The starting design was a 122-residue nanobody against an N-sulphoglucosamine sulphohydrolase C-terminal domain-containing protein from Protostomia. Every structure and binding outcome here came from computation rather than experiment.

Target sequence: MGYSMVSRDYRYTEWIGFDTTNFRRNWTNVYARELYNLNSDPREDSNVANSPKYKDLVIALSSRLRELVEN

Starting nanobody: EVQLQASGGGFVQPGGSLRLSCAASGSSISNYEIGWFRQAPGKEREFVSAIASGNSDTSYYADSVKGRFTISRDNSKNTVYLQMNSLRAEDTATYYCAPLGTLAGGPNYDYWGQGTQVTVSS

The two are predicted to dock like this:
């Protein structure tokens, strides 16, 4: 399952597993993260989610995304 | 529908301190994860710090500012603060505050405003 959050500067997506036994999202099973810097990369050609430069931003975005999806 | 206004910038010597303010209107600031970003001339805007929504004091920092900057929130003033200590020339930038975003497909009310200039020079 993929969930996305957007701002003027970024599109952030987290791809997670689903617990079919308990019928709920499994945020501990993340397949992939996507982060695009929409100012420097408007075509979204370069996924920067794993770049050390963006590490702390990804942590903050992931926290917000999970809150928005679950609440 | 939340509107954020950054302020508190200025000129300061290396090693000095400033406190930036991010005042919210139109909604309670506690409904949002608020981030600080900065942009120096000719560079991309970069992440500085964020504070979680609600009553949590959970905060995030870029490696370049950890130990020097502190983010905080005062819900009674509907304001997020960035206390900047031990300032360096490399901290010179326009500083912006913004919500970290909304779920895709929803209305996008985020905007960054003009920001506040911080200049660290000897």
């Amino acid at each position: 399952m993929g969930y996305s959050m957007v701002s003027r500067d970024y599109r952030y997506t987290e791809w997670i597993g689903f617990d079919t036994t308990n019928f709920r999202r499994n945020w501990t099973n993340v397949y992939a993260r996507e982060l695009y810097n929409l100012n420097s990369d408007p075509r979204e050609d370069s996924n920067v989610a794993n770049s050390p430069k963006y590490k702390d931003l990804v942590i903050a975005l992931s926290s917000r995304l999970r809150e928005l999806v679950e609440n | 529908e939340v509107q954020l206004q950054a302020s508190g910038g200025g000129f300061v010597q290396p090693g000095g301190s400033l406190r930036l303010s991010c005042a919210a209107s139109g909604s309670s600031i506690s409904n949002y994860e608020i981030g600080w970003f900065r942009q120096a001339p000719g560079k991309e805007r970069e992440f500085v710090s964020a504070i979680a929504s609600g009553n949590s004091d959970t905060s995030y920092y870029a490696d370049s500012v950890k130990g020097r900057f502190t983010i905080s929130r005062d819900n009674s003033k509907n304001t997020v603060y960035l206390q900047m200590n031990s300032l360096r020339a490399e901290d010179t930038a326009t500083y912006y505050c913004a919500p970290l975003g909304t779920l895709a497909g929803g209305p996008n009310y985020d905007y960054w405003g003009q920001g506040t200039q911080v200049t660290v020079s000897s």

Numbering runs sequentially along each chain, not by an antibody scheme. All mutations were in the binder, and each variant was built on the baseline, the best design up to that point.

The nanobody's framework lay along a target helix, with F47 and Y60 against target residues including L57, I59 and A60, and charged framework residues forming salt bridges nearby. CDR1 met target R64, and CDR2 reached target E67. CDR3 placed L100 and L103 against the helix, while T102 and A104 hydrogen-bonded, backbone to backbone, with a target strand at V6 and S4.

## Variant 1

Weaker binding than the starting design's was computed for E33M+S53E+T102W. Originally, E33 had hydrogen-bonded to the backbone of target R64, S53 to target E67, and T102 to target V6. The variant could not be placed reliably on the target, so its new contacts were unknown and no single mutation could be blamed.

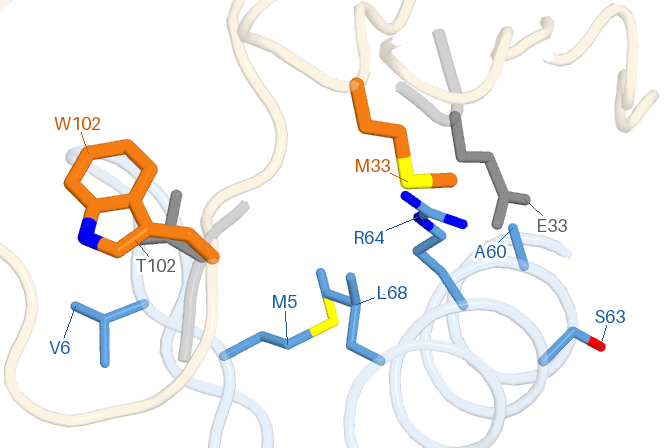
T102W and E33M near target V6, R64 and L68, with old side chains gray, new ones orange and target residues blue. The close-ups each come from a single predicted structure, whose polar contacts are dashed; the text counts only contacts that most of the models share.

## Variant 2

E33W+A50W+T102N likely made the nanobody a looser binder than the baseline. A50 in CDR2 had only grazed target A60, while E33 rested against target R64. Two tryptophans may have crowded this face of the helix, but no dependable complex emerged to confirm it. The starting design remained the baseline.

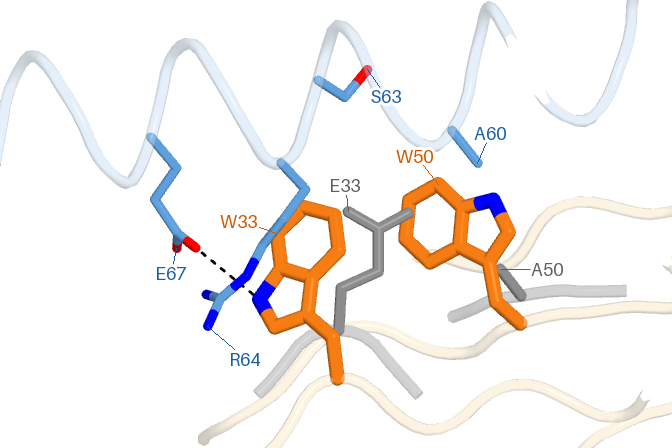
E33W and A50W with target A60, S63, R64 and E67.

## Variant 3

Following S28T+E33M+P107K, the nanobody was predicted to bind more strongly, and it became the baseline. M33 gave up the glutamate's hydrogen bond but still lay against target R64, whose long aliphatic stem can suit methionine. Binder positions 28 and 107 had no lasting target contact before or after. That made E33M the plausible contributor, although it was not tested alone.

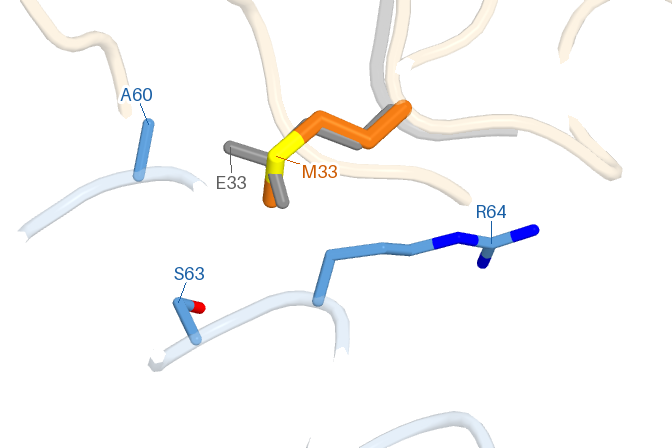
E33M beside target A60, S63 and R64.

## Variant 4

The binder with N31D+S53E+T102W was expected to bind far less avidly than the baseline. N31 had only brushed target R64, while S53 and T102 hydrogen-bonded to target E67 and V6. No trustworthy pose resulted. S53E and T102W had now appeared together in two losses, which could not separate their effects.

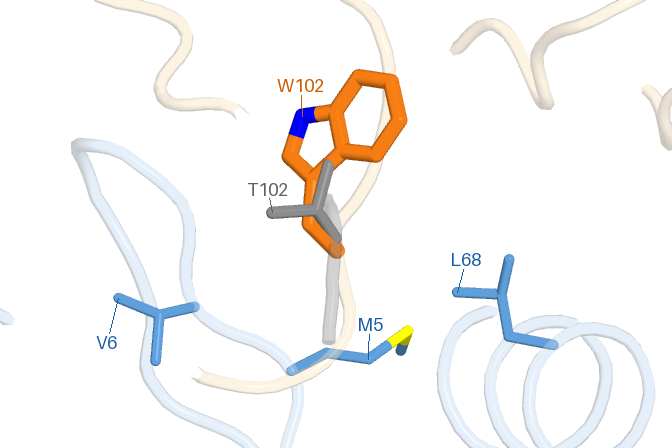
T102W with target M5, V6 and L68.

## Variant 5

For A52I+A104I, expected binding was far weaker than the baseline's. A52 had made no consistent target contact, whereas A104 sat against target S4 and shared a backbone hydrogen bond with it. A branched isoleucine may have disturbed that close pairing, though the modelled complex was too uncertain to tell.

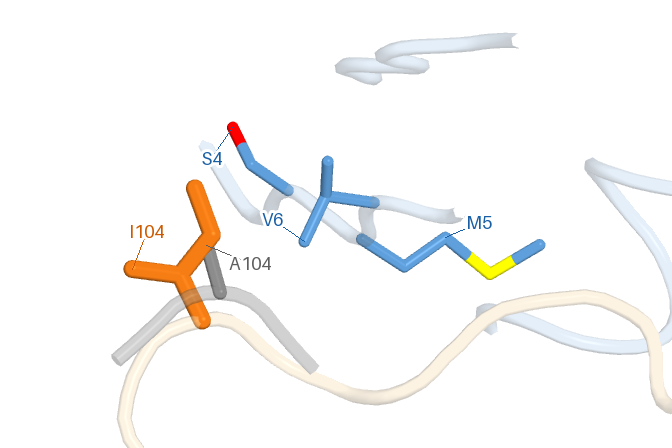
A104I beside target S4, M5 and V6.

## Variant 6

Tighter binding was computed for Y32E+S53E+N55S, and all three mutations were carried forward. Y32 had skimmed target R64; E32 formed a salt bridge with it. E53 also paired with that arginine, and rested against target E67 in place of the serine's hydrogen bond. S55, like N55, made no steady contact.

Attraction to target R64 seemingly outweighed repulsion between binder E53 and target E67. S53E, previously seen only in losing variants, was evidently acceptable in this combination.

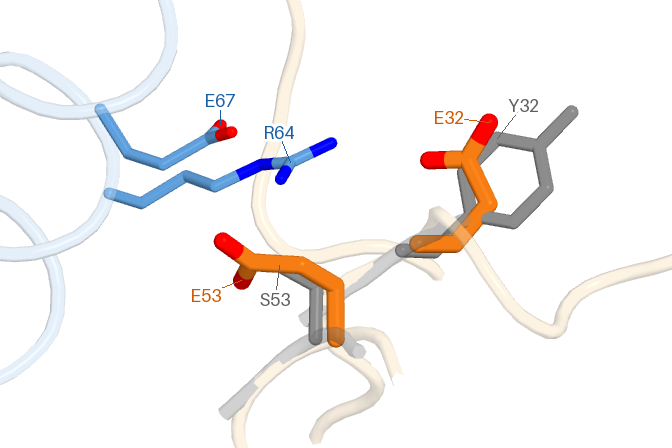
S53E and Y32E with target R64 and E67.

## Variant 7

N31D+D57S+T102W likely made the nanobody a tighter binder, and this became the baseline. W102 kept the backbone hydrogen bond to target V6 and added packing against V6 and S7, plausibly through its broad ring. D31 preserved a backbone hydrogen bond with target R64, and binder position 57 stayed unengaged. Elsewhere, binder D110 gained a salt bridge to target R8, while binder W112 lost its packing against target D9.

This design contained every mutation of variant 4 and differed from it only by Y32E+N55S+D57S. Their opposite outcomes showed how much the surrounding sequence mattered.

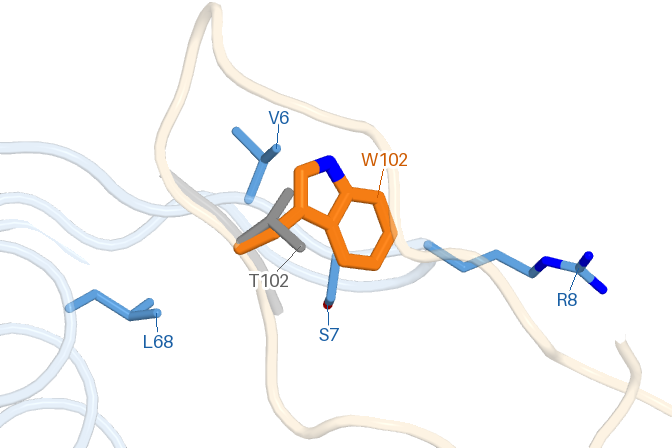
T102W with target V6, S7, R8 and L68.

## Variant 8

Following W102G+A104M+D110S, the nanobody was predicted to bind much more weakly. The mutations removed the ring lying on target V6 and S7, enlarged the residue beside target S4, and deleted the charge paired with target R8. Any of these could have loosened CDR3, and no reliable structure distinguished them.

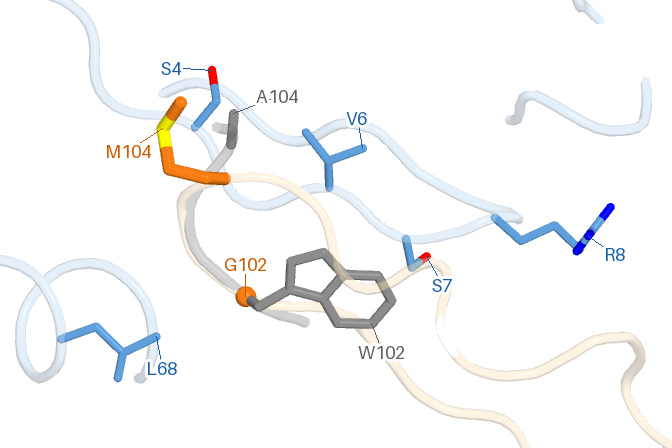
W102G and A104M near target S4, V6, S7 and R8.

## Variant 9

The binder with L100S+G101I+L103F was expected to bind far less avidly than the baseline. L100 had covered target A60 and L61, and L103 had leaned on target L68. Between them, G101 lightly touched target M5, V6, S7, R64 and L68. The variant's placement was uncertain, but serine presumably sacrificed hydrophobic contact, and isoleucine may not have fitted where glycine lay between strand and helix.

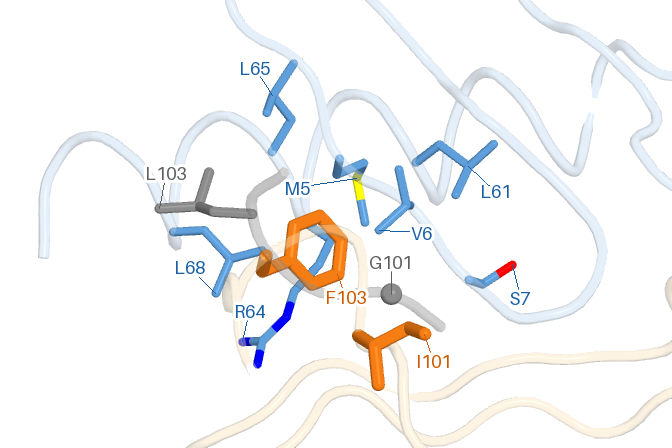
L103F and G101I, laid onto the earlier design's pose, near target M5, V6, R64 and L68.

## Variant 10

For D31G+L100K+A104D, predicted binding was far weaker than the baseline's. D31 had shared a backbone hydrogen bond with target R64. The other mutations put charges where L100 met target A60 and L61 and where A104 met target S4. Burying unpaired charges is costly, a possible explanation that could not be checked without a credible pose.

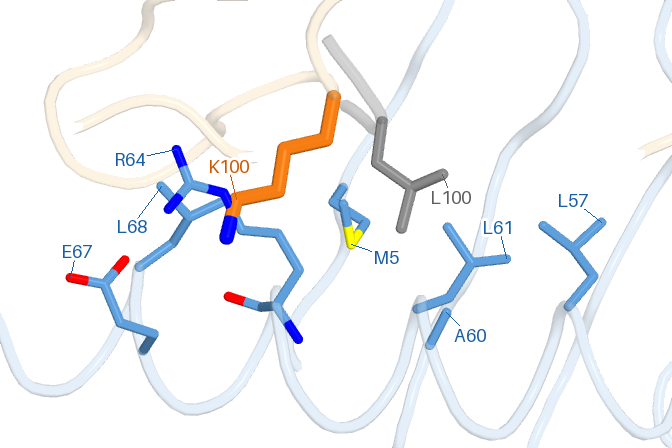
L100K, superimposed on the earlier design's pose, near target L57, A60, L61 and R64.

## Variant 11

Much weaker binding was computed for D31Q+G101S+L103I. The replaced residues had bordered target R64, the strand and L68, and the variant found no convincing placement. Even serine may have been too large at binder position 101, or unable to adopt glycine's backbone shape, but the other mutations remained suspects.

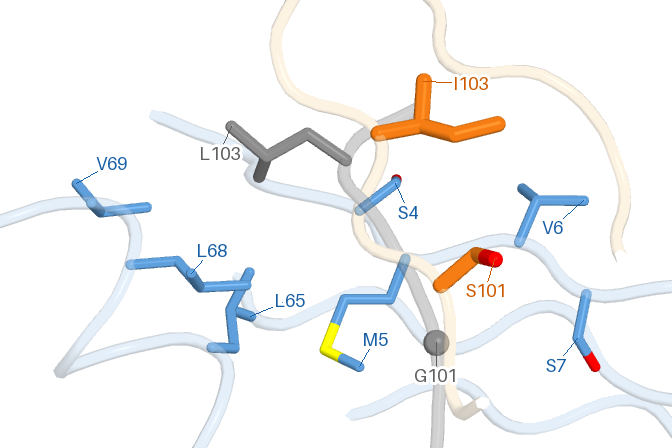
L103I and G101S near target M5, V6, L68 and V69.

## Variant 12

D31S+M33W+L103I likely made the nanobody a far looser binder than the baseline. M33 had contacted target A60 and R64; W33 lay against target S63, R64 and E67. I103 reached target V69 as well as L68, while S31 lost the hydrogen bond to target R64. Binder Y60, L100 and W112 also gained packing.

However, binder E53 lost its salt bridge to target R64 and its packing against E67, and binder A104 lost its backbone bond to target S4. The added packing apparently did not repay those losses, and the tryptophan may have displaced E53.

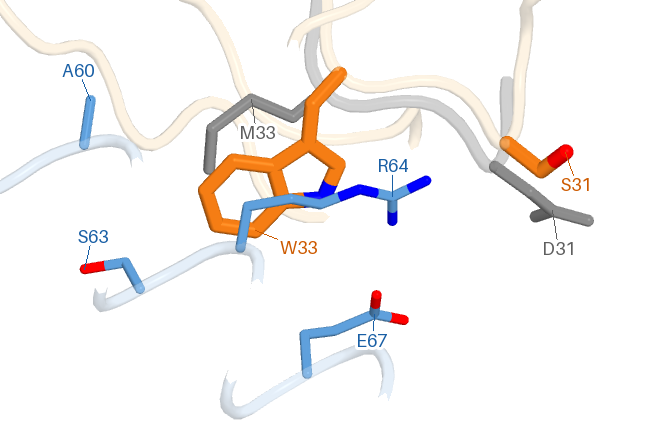
M33W and D31S with target A60, S63, R64 and E67.

## Variant 13

Following E32P+G101L, the nanobody bound far more weakly in the prediction. Proline removed the acid that had paired with target R64, and leucine added bulk where glycine had approached the target strand. Both were plausible causes, and the variant's own contacts could not be established.

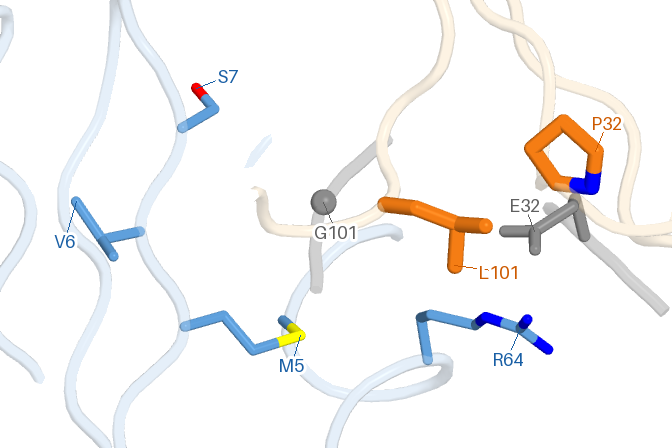
G101L and E32P with target M5, V6, S7 and R64.

## Variant 14

The binder with E53G+G101L+L103E was expected to bind much less avidly than the baseline. It lacked the E53 side chain that had bridged to target R64, again filled the glycine site, and replaced the leucine beside hydrophobic target L68 with an acid. Each looked chemically unfavorable, though no secure pose supported that reading. Variant 7 remained the baseline.

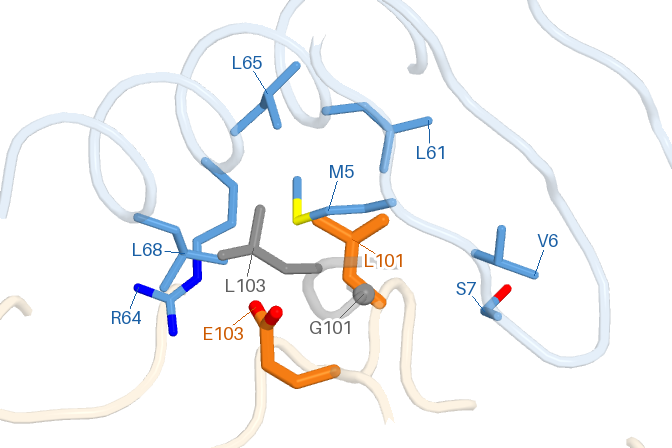
G101L and L103E near target M5, V6, R64, L65 and L68.

## Variant 15

For L100M+Y109K, expected binding was stronger than the baseline's, and both mutations were kept. M100 stayed against target L61 but no longer covered A60. Y109 had made no persistent contact, and K109 sat near the like charge of target R64. These contacts did not explain the gain. Unlike the serine and lysine tried earlier, methionine did keep binder position 100 hydrophobic.

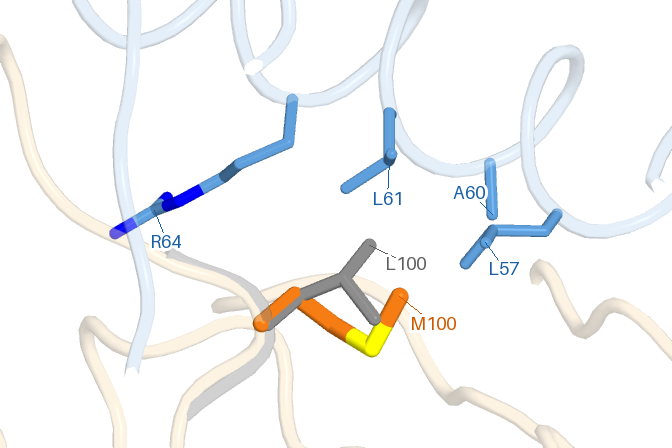
L100M with target L57, A60, L61 and R64.

## Variant 16

Far weaker binding was computed for D31S+G101K+L103F, leaving the baseline unchanged. D31 had hydrogen-bonded to target R64, G101 had lain between strand and helix, and L103 had met target L68. Lysine probably brought unwelcome bulk and charge near target R64, but the complex was again too uncertain to interpret.

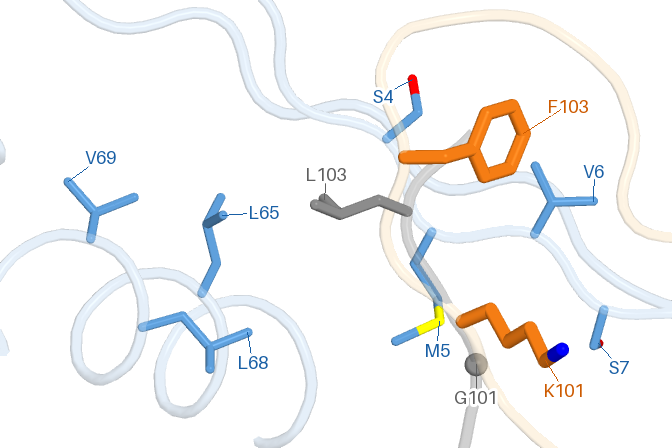
L103F and G101K near target M5, V6, L65, L68 and V69.

## The resulting design

Variant 15 was the best overall, with a confidently modelled interface and far stronger predicted binding than the start. It carried S28T+N31D+Y32E+E33M+S53E+N55S+D57S+L100M+T102W+P107K+Y109K.

Final nanobody: EVQLQASGGGFVQPGGSLRLSCAASGSTISDEMIGWFRQAPGKEREFVSAIAEGSSSTSYYADSVKGRFTISRDNSKNTVYLQMNSLRAEDTATYYCAPMGWLAGGKNKDYWGQGTQVTVSS

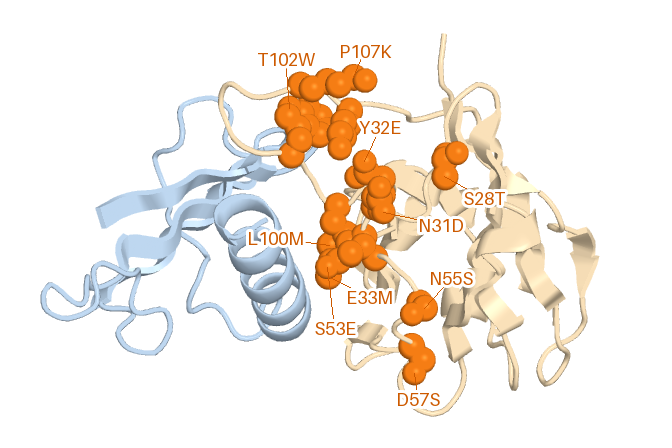
The whole final complex, with the target pale blue, the binder pale orange and side chains that differ from the start as orange spheres.

## What the target wants

Because mutations always came in groups, the preferences at single positions are inferences. Around target R64, the predictions favored glutamates at binder positions 32 and 53, with methionine at 33. In CDR3 they favored a hydrophobic leucine or methionine at 100 against target L61, tryptophan at 102 along target V6 and S7, and aspartate at 110 opposite target R8. The framework's aromatic F47 and Y60 and charged E44, R45, D63 and K66 contacted the target in both the starting and final designs but were never varied.

The predictions also favored keeping binder G101 between strand and helix, L103 against target L68, and the small A104 paired with target S4. Every variant that changed any of these three fared far worse. They likewise argued against tryptophan at binder position 33, polar or charged residues at 100, and extra packing gained at the expense of the salt bridges to target R64 or the backbone pairing with the strand.